Interviewer: The target is a DUF3887 domain-containing protein from Gilvimarinus: MLRRLTATLLCLLCFHFVQAYEPSPQERQNAQATALQYIEHLNAGEYREAYDMHSELLNQRMDYERFAKSQAAFSDNSGKSLSDTLVGANWQLDPAKAPAEGFYVEYEFACEYQNVTPCEQTLVLYSELGERFSVMRHSRSYVNTQTGKRTGRFIAKPGNFSRL

The starting nanobody, numbered sequentially like the target: QVQLQESGGGLVQPGGSLRLSCAASGDTSNLWTMGWYRQAPGHQRELVAVKGQVSPPLYTESVKGRFTISRDNARKMVYLQMNSLKPEDTAVYYCNAYVYTVTGGRLRFRSYWGQGTQVTVSS

Designer: All structures and binding effects here are computed, not measured.

Interviewer: The first swap is S55T in the binder's CDR2, where the serine's contacts are unknown. Does it make a better binder?

Designer: No, a worse one by prediction. Neither version docks convincingly, so contacts can't explain it.

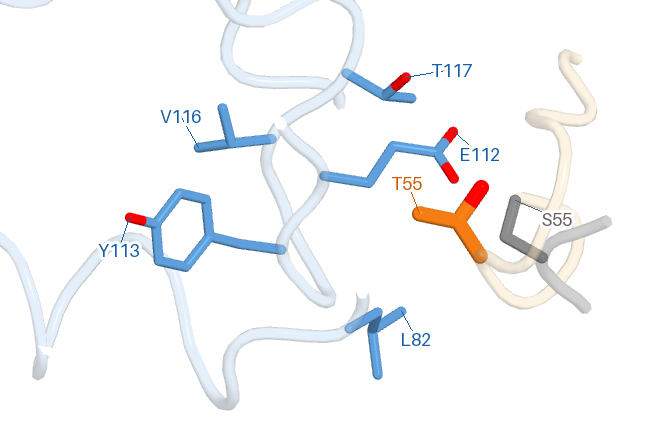
S55T near target L82, E112 and T117, with the old side chain gray, the new one orange and target residues blue. Throughout, dashed lines are the polar contacts of just the one model drawn; the text counts only contacts that most of the models share.

Interviewer: V102 in CDR3 has no known partners either. Is V102W better, worse or the same?

Designer: Worse, the prediction says. The bulkier variant also lacks a reliable placement, leaving the cause unclear.

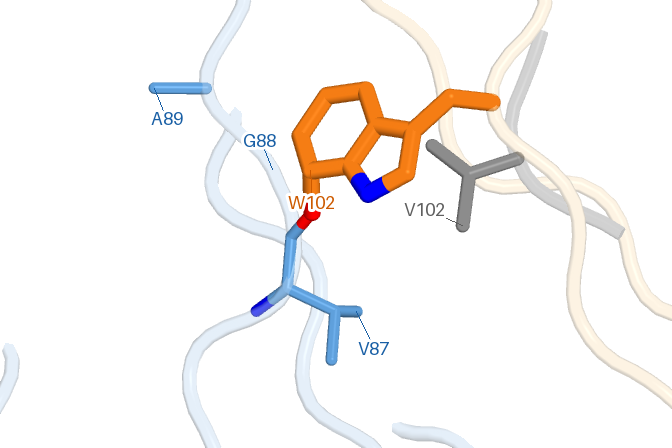
V102W near target V87, G88 and A89.

Interviewer: Would G52N in CDR2 plus L107A in CDR3, again without known contacts, be a step backward?

Designer: No, a predicted step forward, and both enter the running best. A credible complex appears, with N52 hydrogen-bonding to target E112 and A107 resting against target E108. A smaller side chain may let CDR3 approach that strand, but this pair alone can't assign credit.

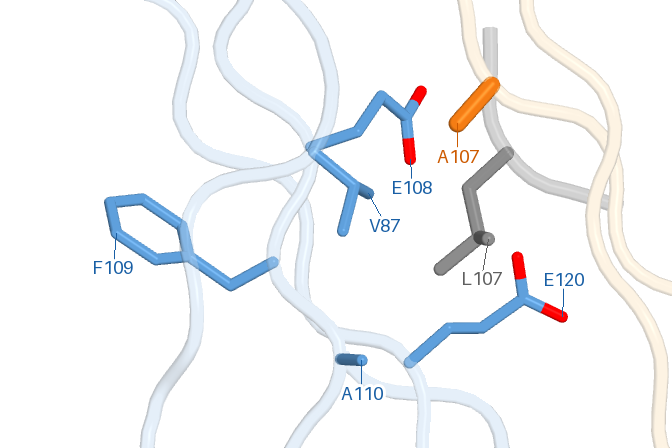
L107A near target V87, E108 and A110.

Interviewer: Next come W32F and G105T together. CDR1's W32 lies against target T85 and A110, and CDR3's G105 makes a backbone hydrogen bond with target A89. Does this variant bind more tightly?

Designer: No, far less tightly in the prediction, with no dependable pose. Threonine might distort the backbone pairing, though either swap could be responsible.

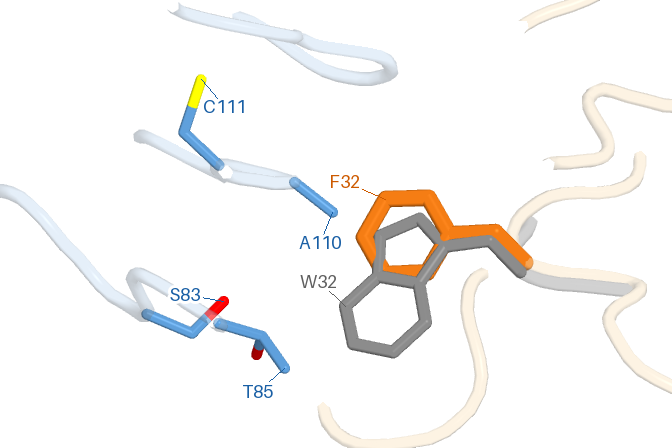
W32F near target S83, T85 and A110.

Interviewer: The binder's F109, in CDR3, presses against target A110 and E120. Can F109T be regarded as beneficial?

Designer: No, it is predicted to be highly detrimental, and the docking becomes uncertain. Threonine probably can't cover the surface the ring does.

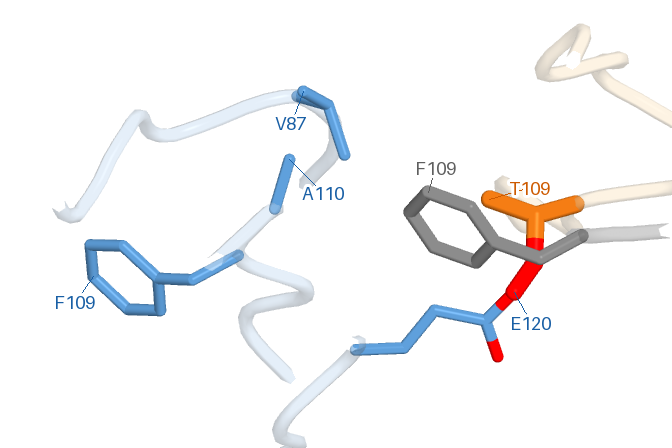
F109T near target V87, A110 and E120.

Interviewer: CDR3's Y98 sits against target P118 and hydrogen-bonds to E120. I'm deciding whether to order Y98V. Better or worse?

Designer: Worse; predicted binding drops sharply and no clear pose remains. Aromatic rings stack well on proline, and valine likely falls short.

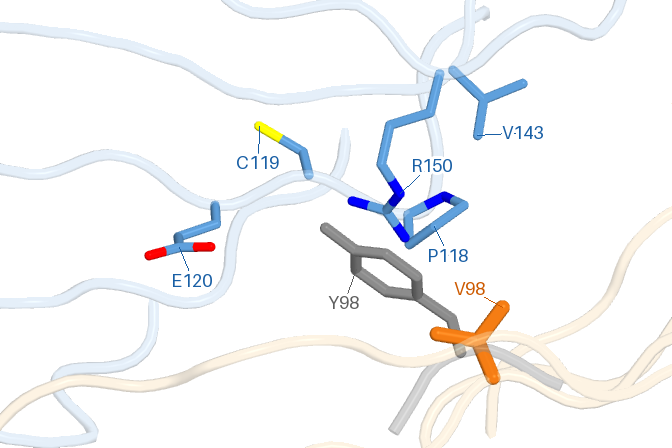
Y98V near target P118, E120 and R150.

Interviewer: G104 in CDR3 only grazes target A89 and N90. Does G104T make a better binder?

Designer: No, a worse one as modelled, without a trustworthy placement. With so little contact to lose, I suspect the loop needs glycine's flexibility.

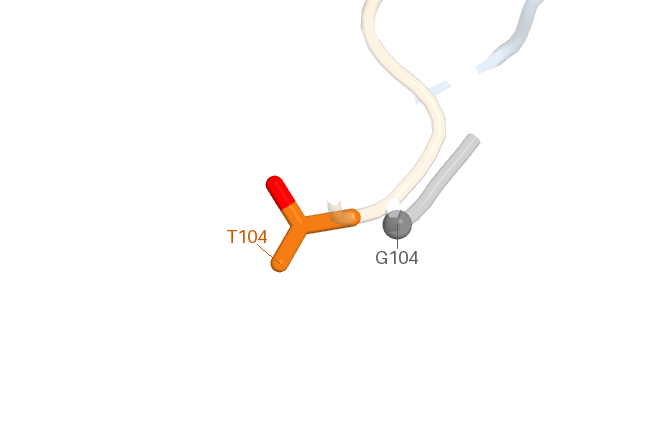
G104T, with no target residue close enough to draw.

Interviewer: Now G105F with R106S. G105 pairs with target A89's backbone. R106 forms a salt bridge with target E106 and a hydrogen bond to L164's backbone, near the like-charged R163. Better, worse or the same?

Designer: Much worse, by computation, and the pose is unresolved. Crowding the glycine site or removing the salt bridge could each explain that.

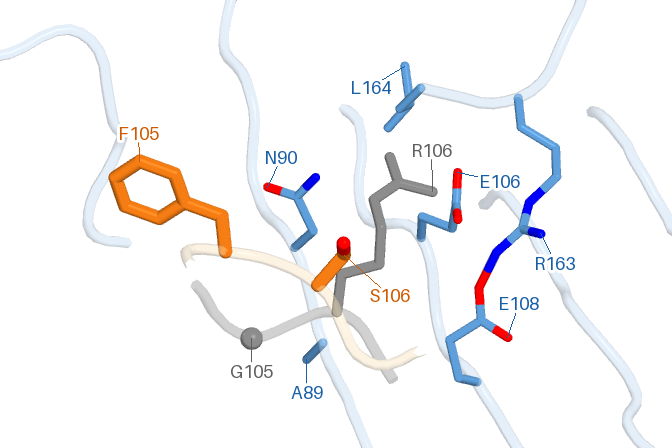
G105F and R106S laid onto the earlier design's pose, near target A89, N90 and E106.

Interviewer: CDR2's P56 just brushes target E112. Would P56T be a step backward?

Designer: Yes, predicted binding worsens greatly, with no convincing docking. So faint a contact hardly explains it; proline's rigidity may hold the loop in shape.

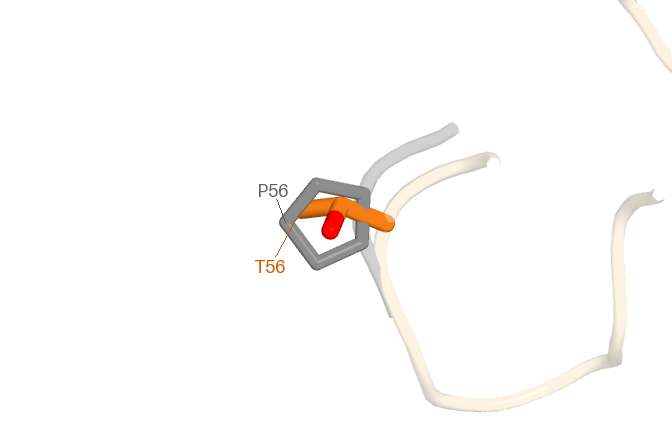
P56T, with no target residue close enough to draw.

Interviewer: N52G restores the original glycine where asparagine hydrogen-bonds to target E112. Does it bind more tightly?

Designer: Yes, more tightly by prediction, and it becomes the running best. G52 scarcely reaches E112, but binder S55 now lies against that glutamate, and R106 gains a hydrogen bond to target N90. Glycine may let CDR2 settle better. Only L107A now differs from the start, so it earns credit for the predicted gain over that design.

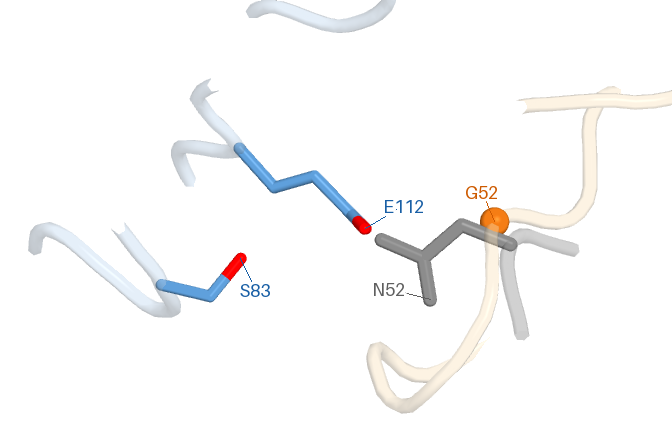
N52G near target S83 and E112.

Interviewer: S55 now touches target L82 and E112, hydrogen-bonding to the latter. Can S55D be regarded as beneficial?

Designer: No, it is modelled as strongly detrimental, with no reliable pose. Aspartate replaces a hydrogen-bond donor with a negative charge beside a glutamate, so repulsion is likely.

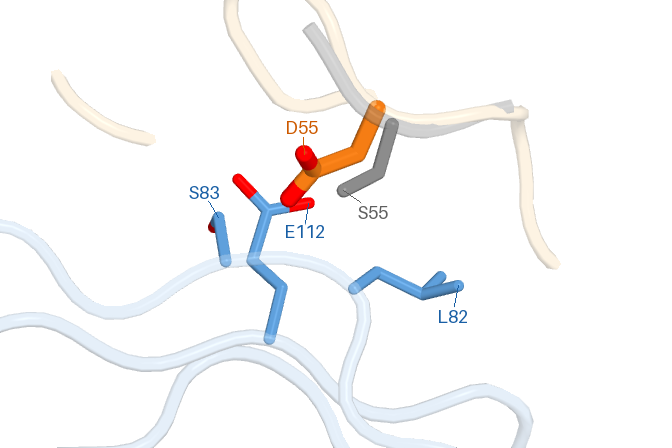
S55D laid onto the earlier design's pose, near target L82, S83 and E112.

Interviewer: Y98 now contacts target P118 and R150 and hydrogen-bonds to E120 and R150. If I order Y98F, should I expect better or worse binding?

Designer: Neither, it's predicted to be about the same, so tyrosine stays. Phenylalanine loses the hydrogen bonds but still meets P118 and R150. Given the valine result, the ring seems to matter more than the hydroxyl.

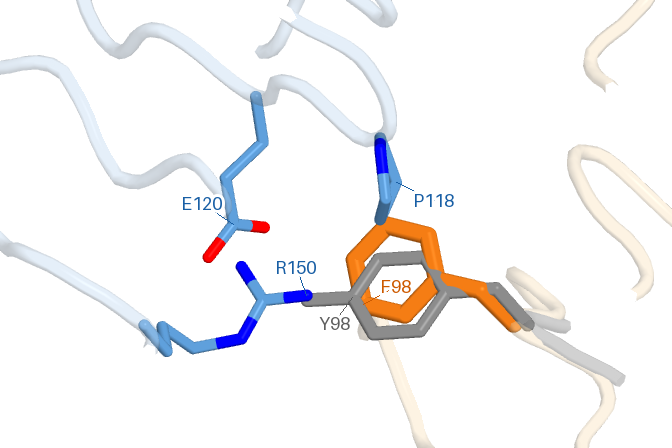
Y98F near target P118, E120 and R150.

Interviewer: W32 currently rests on target T85, A110 and E112. Does W32F alone make a better binder?

Designer: Yes, a far better one in the prediction, and it joins the running best. F32 keeps A110 and E112 and trades T85 for P118. Binder V54 gains contact with target E112, and S55 with T117, while L58 leaves T117 and G104 loses a backbone hydrogen bond to target N90. The smaller ring probably lets the loops reseat. That casts suspicion on G105T in the earlier pair, although position 52 also differed then.

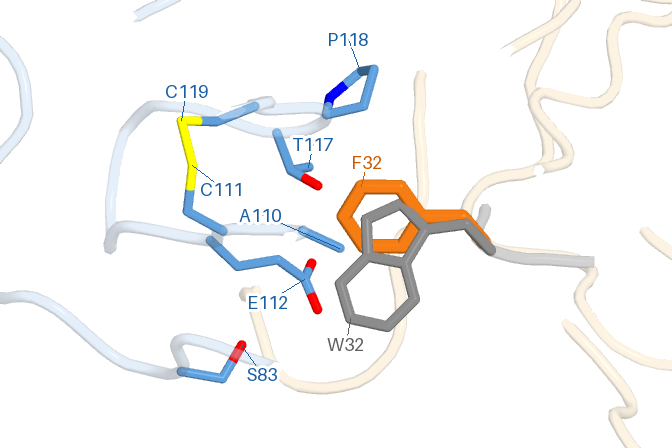
W32F near target A110, E112 and P118.

Interviewer: CDR2's L58 nestles against target N115, V116 and T145. Is L58S better, worse or the same?

Designer: Worse, as computed. Serine keeps T145 and hydrogen-bonds to target Q114's backbone, but leaves N115 and V116. Binder P56 gains target L82 and G104 regains N90, while Q44, Q53 and V54 lose links to target K149, E112 and L82, respectively. The new bonds apparently don't repay the lost nonpolar packing.

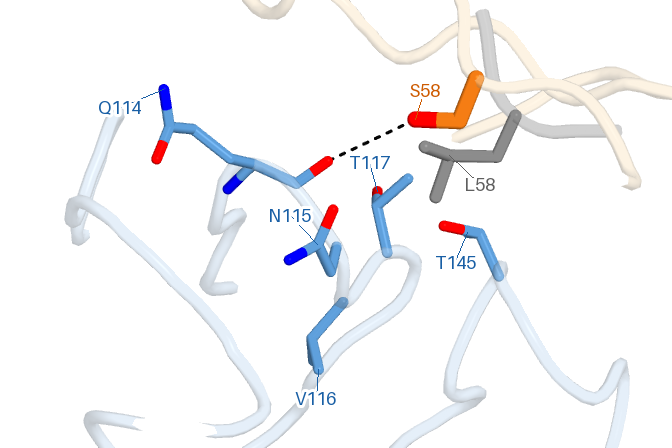
L58S near target Q114, N115, V116 and T145.

Interviewer: S55 now hydrogen-bonds to target E112 and touches T117. Would S55T be a step backward here?

Designer: No, more like standing still in the prediction, so serine stays. Threonine keeps those contacts and adds target L82, Q114 and hydrogen bonds involving backbone with E112 and Y113. The shared hydroxyl may be what counts. Extra contacts needn't help, and this swap fared worse in the starting design, so context matters.

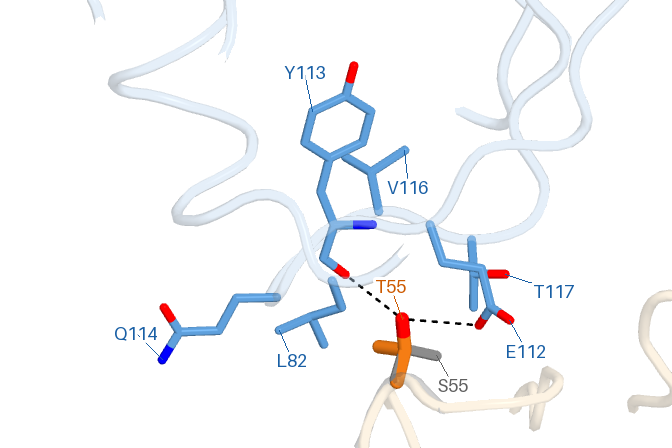
S55T near target L82, E112, Q114 and T117.

Interviewer: Which design is best overall?

Designer: The one carrying W32F and L107A, with a confidently modelled interface and far better predicted binding than the start: QVQLQESGGGLVQPGGSLRLSCAASGDTSNLFTMGWYRQAPGHQRELVAVKGQVSPPLYTESVKGRFTISRDNARKMVYLQMNSLKPEDTAVYYCNAYVYTVTGGRARFRSYWGQGTQVTVSS

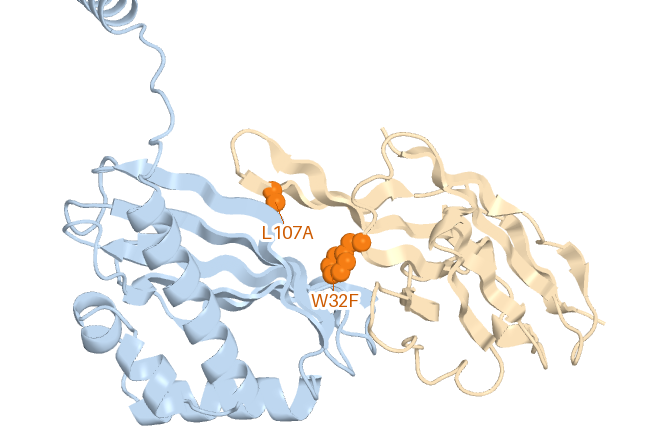
The final complex, target pale blue and binder pale orange, with the W32F and L107A side chains as orange spheres.

Interviewer: What does this target want from a binder?

Designer: The predictions favor aromatic rings over its strands and adjoining loop: binder F32 on target A110, E112 and P118, Y98 or phenylalanine on P118 and R150, and binder F109 on V87, A110 and E120. Smaller does better at 32 and 107, where phenylalanine beats tryptophan and alanine beats leucine.

In CDR2, they favor glycine at 52, a neutral hydroxyl at 55 facing target E112, proline at 56, and leucine at 58 against target V116. In CDR3, they favor keeping G104, along with G105 pairing with target A89 and R106 bridging to target E106, though those last two are never changed singly.

They disfavor negative charge beside target E112, small replacements at binder 58, 98 or 109, and side chains added to the CDR3 glycines.